# Fitting a nanobody to the helical face of a sigma factor

The surface covered by this nanobody was a mostly helical face of a Streptosporangiaceae sigma factor. One stretch was rich in glycine and alanine, while another mixed leucines with acidic side chains.

Target sequence: MSGVEHDFGAFVAARATSLLRVAYLACGDETEAEDLLQTALERTYRKWDRVDHDNPEPYVRRVIVNAAISRARRRAVLSIVPMHSPPERPARGGGPG

Starting nanobody: EVQLVESGGGLVQAGGSLRLSCVASGIILRTLYMAWYRQPPGNERDWVATIYRFLTFYADSVKGRFTVSRDNAKNTLYLQMNSLEPEDTATYYCWDNSASIWGQGTLVTVSS

Backbone model:
């Protein structure tokens, strides 16, 4: 479809701030949130034909949350010690919005 | 006072090139994503390009001819416009979604 990048790029321009907030809420760290959103955007772009173009945000939110879960699961699997640590505390730093 | 300041517009012949700049002034902002829009004479403002970190996206009408980039050290967004066509004639604006502000615009006129 010759409009895929156009439609997707316009969506990103309009919604990136709200999606970044979702990523932050899912992981508690501003830098990780930026990485999660980048991953989610790349995955959503590859699957754009499967997304409701009139309302793509719920799809992207699901990708963000799933990516955050996968990262947390990888950290737990790679741990040598029992998991007694609480979830990571929210990072404090400059960022959009 | 916080502003986005576009520059680099002007009159150019079809087939030519221009590079637009957008500098945040007043308050230093950490921006992850910005966009370029344009408003042709007598028309609505149209999306042109977006940059988020290392991801870039372009409108179909400019893909392959325009390149968006960013210099974080200078808090500056660029739009390199090559192979310009008369249909690219418009006032070009940068947009920062997190601050919800527009620049004042820079006029690009492409003559045939």

Every structure and binding effect described here is a computational prediction, not a measurement. Residues are numbered sequentially along each chain, without an antibody scheme. Each variant was compared with the parent sequence, meaning the best nanobody up to that point.

## 1. R30K

Binder Arg30, in CDR1, formed a salt bridge with target Glu34. When R30K was introduced, the predicted complex was about as tight as before, and the parent sequence stayed. Lysine made no steady contact, suggesting that this bridge contributed little.

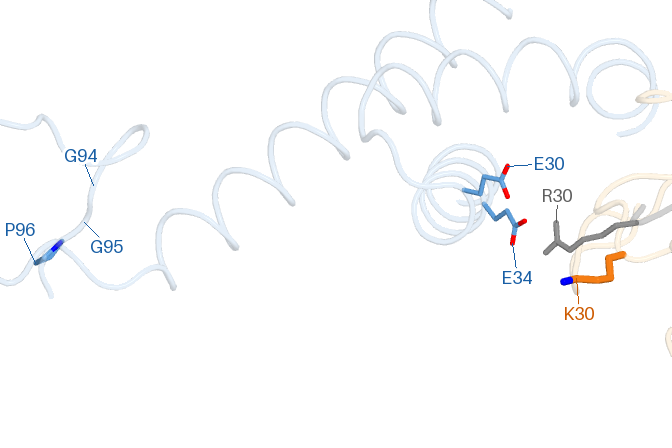
R30K is shown with the old side chain in gray, the new in orange, and target residues including Glu30 and Glu34 in blue. Throughout, dashed lines are the polar contacts of just the one model drawn; a bond that most other predictions lack is treated as absent in the text.

## 2. A35F

Binder Ala35, in CDR1, only grazed target Ala13. Predicted binding with A35F worsened sharply. The nanobody could no longer be placed reliably, perhaps because a phenyl ring needed more room than this spot offered.

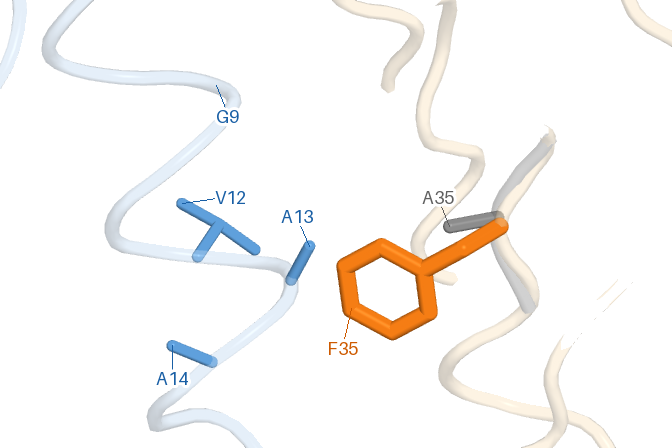
A35F is overlaid on the parent pose near target Gly9, Val12 and Ala13.

## 3. T56S

Binder Thr56, in CDR2, brushed target Glu5. Binding was modelled for T56S, which hurt it. Serine held no steady contact and the nanobody shifted: binder Tyr33 traded packing against target Ala16 for a hydrogen bond to the Gly9 backbone, and binder Phe57 replaced Leu55 against target Leu41. Threonine's methyl group may have helped shape the loop.

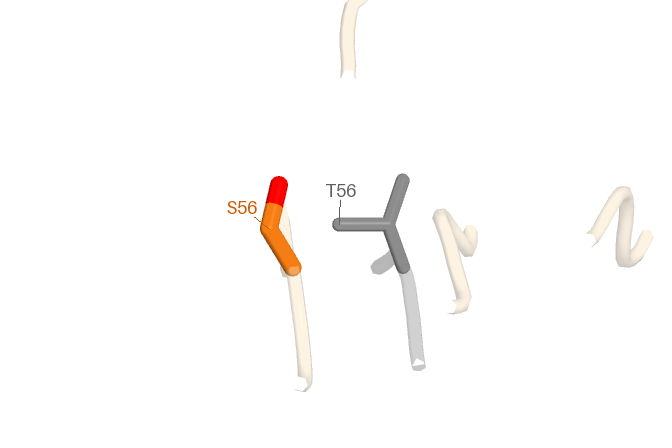
T56S is shown with no target residue near enough to draw.

## 4. L32D

Binder Leu32, in CDR1, rested against target Glu34. Computed against the parent sequence, L32D was strongly negative for binding. No dependable pose emerged, plausibly because aspartate put a negative charge beside an acidic residue.

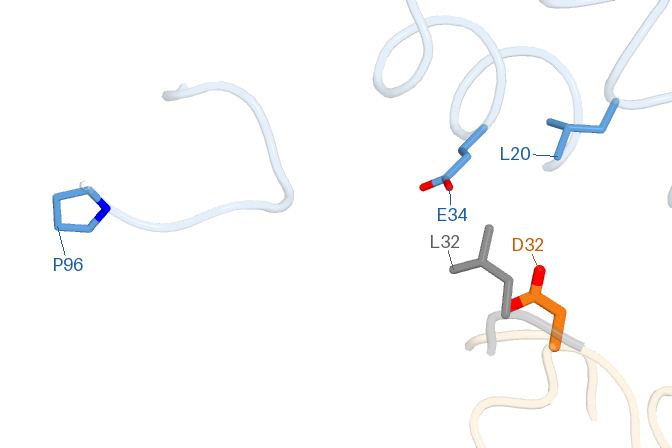
L32D is shown with target Leu20, Glu34 and Pro96.

## 5. R53Y

Binder Arg53, in CDR2, lay against target Glu34 and Asp35, hydrogen bonding to the former's backbone and forming a salt bridge with the latter. The modelled R53Y variant was seemingly a far weaker binder. Its placement was uncertain, but neutral tyrosine could not have replaced the charge pairing, a likely cause.

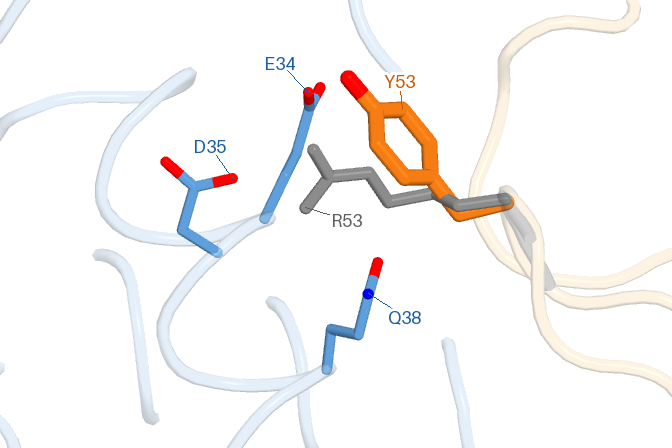
R53Y is overlaid on the parent pose beside target Glu34, Asp35 and Gln38.

## 6. R30K/F54V

Binder Arg30 paired with target Glu34, while Phe54, in CDR2, skimmed target Gln38. According to the model, R30K/F54V increased binding, and it became the parent sequence. Both new residues touched those partners only lightly, and binder Asn97 gained a hydrogen bond to the target Ala14 backbone. Since R30K alone had been neutral, F54V or the combination was probably responsible, though the local contacts did not show why.

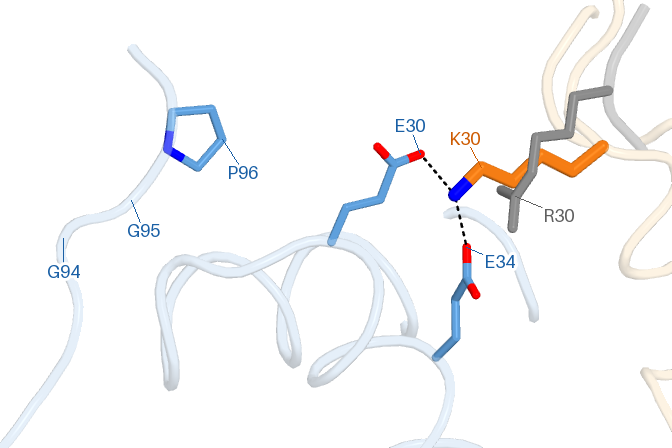
R30K, one substitution of the pair, is shown near target Glu30 and Glu34.

## 7. V54I/L55I

In CDR2, Val54 grazed target Gln38, and Leu55 nestled against target Gln38, Leu41 and Glu42. When V54I/L55I was introduced, the predicted complex was much weaker. Binder Ile54 still grazed Gln38, but Ile55 missed Leu41, and binder Thr50 lost its hydrogen bond to target Gly9. Branching nearer the backbone at position 55 may have spoiled the fit, although neither substitution was isolated.

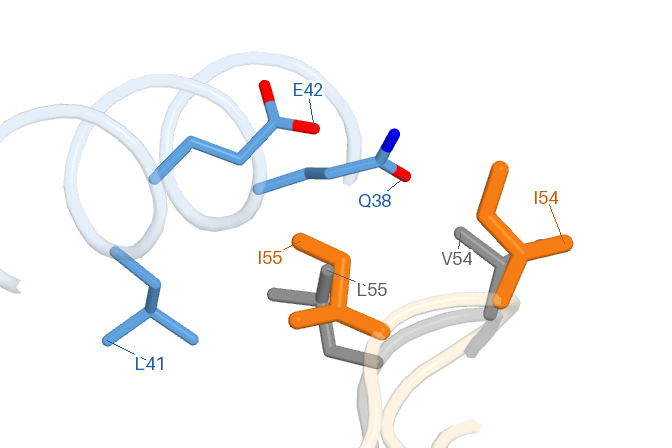
V54I/L55I is shown with target Gln38, Leu41 and Glu42.

## 8. T50S/R53N

Binder Thr50, in CDR2, hydrogen bonded to the target Gly9 backbone and touched Val12 and Ala13; binder Arg53 engaged target Glu34, Asp35 and Gln38. Predicted binding with T50S/R53N worsened greatly, leaving no reliable pose. Loss of the positive charge would fit the R53Y result, but this pair could not separate the effects.

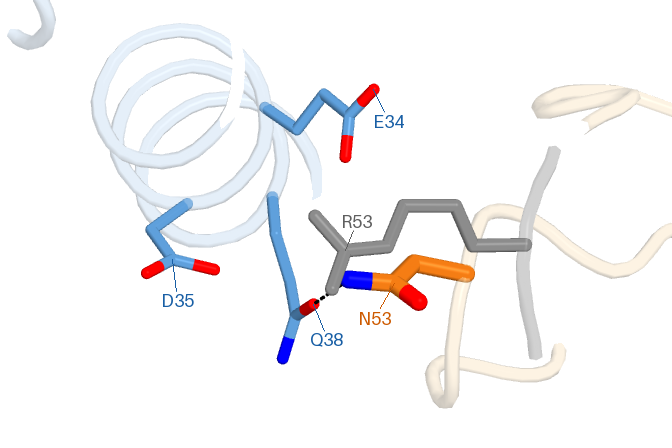
R53N, one substitution of the pair, is shown with target Glu34, Asp35 and Gln38.

## 9. T50V

T50V kept the shape of binder Thr50 but removed its hydroxyl beside target Gly9. Binding was modelled for this substitution, which hurt it. Valine touched Gly9 without a hydrogen bond, and binder Asn97 and Ser98 lost bonds to target Ala14 and Thr17, respectively. The hydroxyl probably helped seat the nanobody.

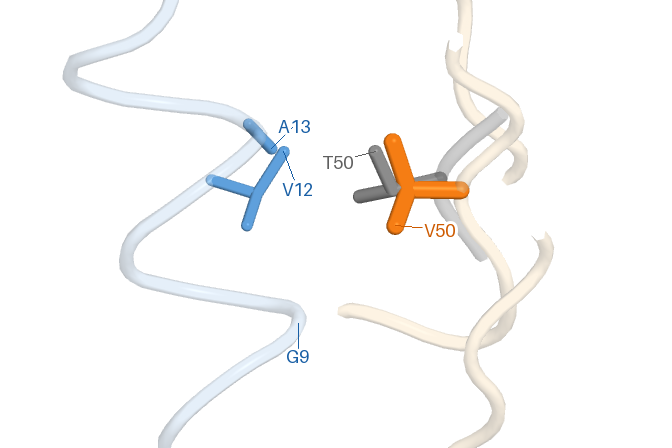
T50V is shown with target Gly9, Val12 and Ala13.

## 10. F57Y

Binder Phe57, in CDR2, lay against target Glu5, Phe8, Gly9 and Tyr45. Computed against the parent sequence, F57Y was positive for binding and was carried forward. Tyrosine kept the same partners, so the contacts did not explain the benefit of its hydroxyl.

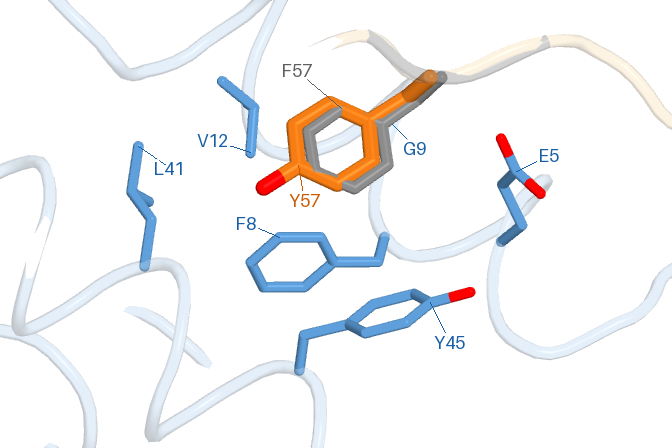
F57Y is shown with target residues including Glu5, Phe8, Gly9 and Tyr45.

## 11. Y57K/N97G

Binder Tyr57 covered that same patch, while Asn97, in CDR3, hydrogen bonded to target Thr17. The modelled Y57K/N97G variant was seemingly a much weaker binder, with no trustworthy pose. Losing the aromatic ring, loosening CDR3 with glycine, or both could have been responsible.

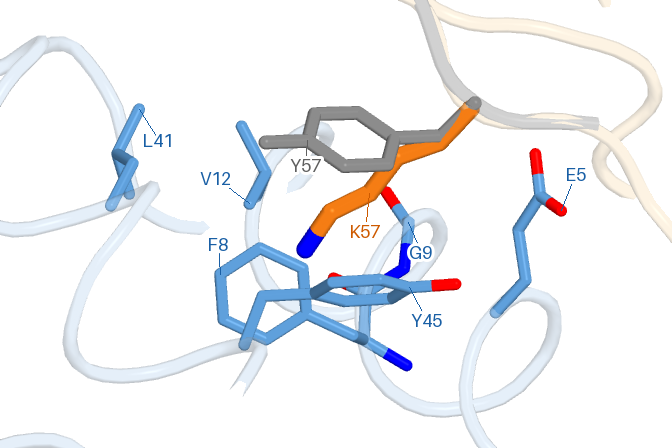
Y57K is overlaid on the parent pose near target Phe8, Gly9 and Tyr45.

## 12. Y33A

Binder Tyr33, in CDR1, leaned on target Ala16. According to the model, Y33A greatly increased binding, and it joined the parent sequence. Alanine only brushed target Val12 and Ala16, but binder Asn97 now pressed against target Ala13 and hydrogen bonded to its backbone. Removing the bulky ring probably let CDR3 settle closer to the helix. A residue can make a contact and still obstruct its neighbours.

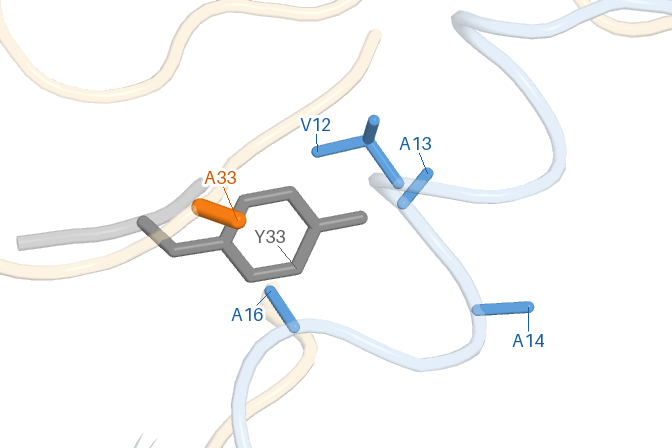
Y33A is shown with target Val12, Ala13, Ala14 and Ala16.

## 13. Y57R

Binder Tyr57 now touched target Phe8, Gly9 and Tyr45. When Y57R was introduced, the predicted complex was weaker. Arginine reached the same residues, but a flexible, charged side chain presumably suited this aromatic patch less well than a ring.

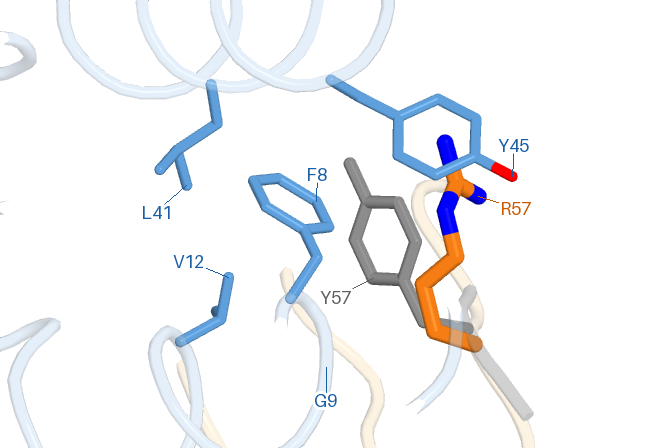
Y57R is shown with target residues including Phe8, Gly9 and Tyr45.

## 14. Y52W/L55K

Binder Tyr52, in CDR2, hydrogen bonded to the target Glu34 backbone and lay across Leu37, Gln38 and Leu41; binder Leu55 touched target Gln38, Leu41 and Glu42. Predicted binding with Y52W/L55K worsened sharply. Tryptophan added target Val12 but lost the hydrogen bond, while lysine formed a salt bridge with Glu42 but left Gln38 and Leu41. The new contacts apparently could not repay the losses, though neither substitution could be blamed alone.

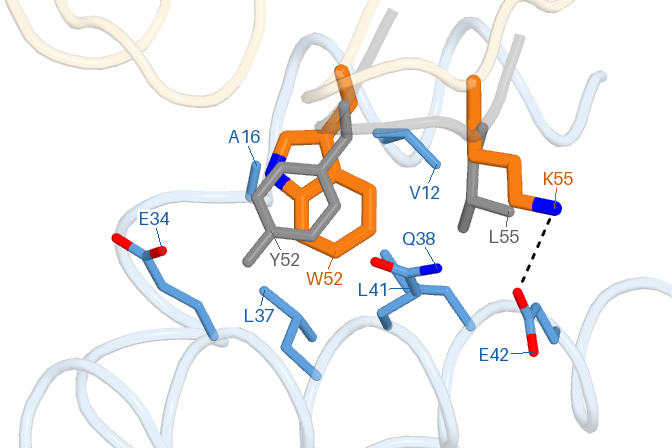
Y52W/L55K is shown with target residues including Val12, Glu34, Leu41 and Glu42.

## 15. N97V

Binder Asn97 hydrogen bonded to the target backbone at Ala13, Ala14, Ala16 and Thr17, and to the Thr17 side chain. Binding was modelled for N97V, which hurt it. Valine merely rested against Thr17, and binder Trp95 lost its bond to the target Ala13 backbone. A branched, nonpolar group was probably a poor match for these polar atoms.

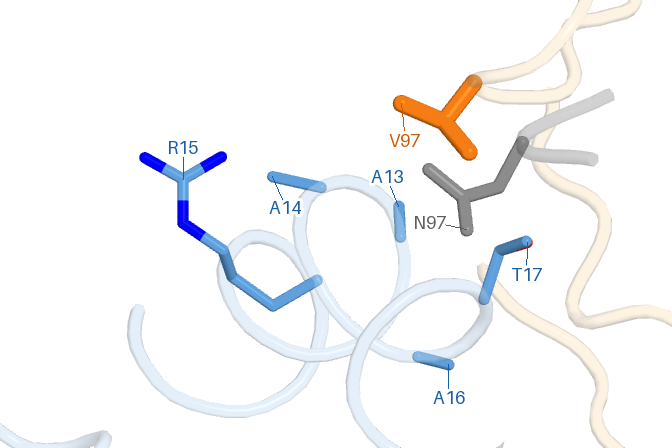
N97V is shown beside target Ala13 through Thr17.

## 16. N97S

N97S put a shorter polar side chain where binder Asn97 met that same stretch. Computed against the parent sequence, it was flat for binding and was not kept. Serine bonded to target Thr17 only through its own backbone. Asparagine's network thus appeared dispensable, suggesting that valine's problem had been shape or hydrophobicity more than missing bonds.

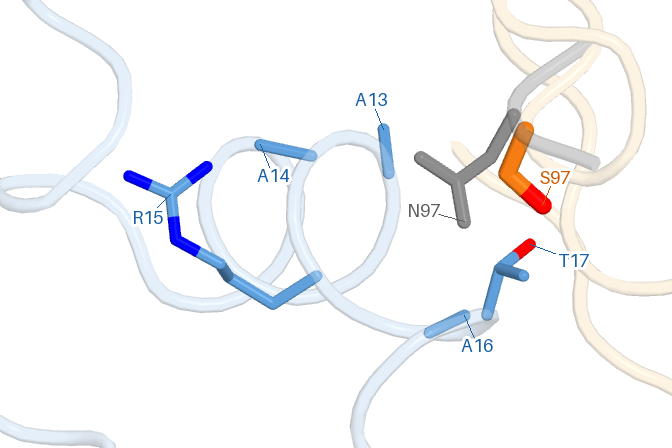
N97S is shown beside target Ala13 through Thr17.

## 17. T50S

Binder Thr50 bonded to the target Gly9 backbone and touched Gly9, Val12 and Ala13. The modelled T50S variant was seemingly no different as a binder, so threonine stayed. Serine kept the hydrogen bond while touching only Gly9. Together with T50V, this suggested that the hydroxyl mattered more than the methyl. It also pointed to R53N as the liability in T50S/R53N, although the parent sequence had since changed.

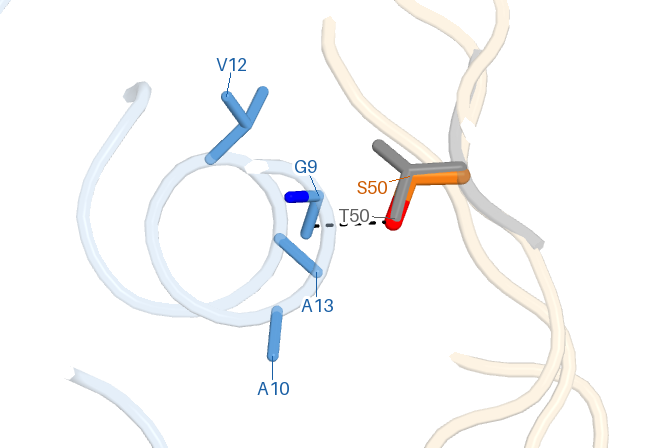
T50S is shown with target Gly9, Ala10, Val12 and Ala13.

## What this target wants from a binder

The best design carried R30K/Y33A/F54V/F57Y. It was predicted to bind far better than the starting nanobody, with a confidently modelled interface.

Final sequence: EVQLVESGGGLVQAGGSLRLSCVASGIILKTLAMAWYRQPPGNERDWVATIYRVLTYYADSVKGRFTVSRDNAKNTLYLQMNSLEPEDTATYYCWDNSASIWGQGTLVTVSS

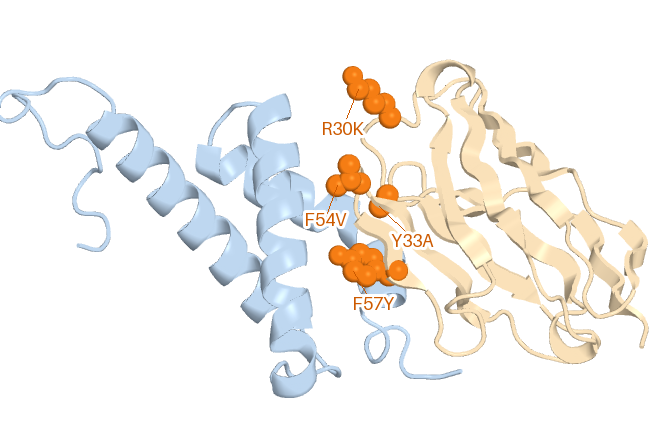
The final complex shows the target in pale blue, the binder in pale orange, and the R30K/Y33A/F54V/F57Y side chains as orange spheres.

The predictions favored an interface carried largely by CDR2: a small hydroxyl side chain at 50 for the target Gly9 backbone, arginine at 53 for target Glu34 and Asp35, and an aromatic ring at 57, preferably tyrosine, for target Phe8 and Tyr45. They also supported keeping binder Tyr52 and Leu55 over target Gln38 and Leu41, although these were changed only in pairs.

Along the alanine-rich helix, framework Trp47 and CDR3 Trp95 supplied packing but were never varied. Here the predictions favored alanine at binder positions 33 and 35 and a compact polar residue, asparagine or serine, at 97. They disfavored bulky rings at 33 or 35, aspartate at 32, valine at 50 or 97, serine at 56, and a positive charge in place of the ring at 57.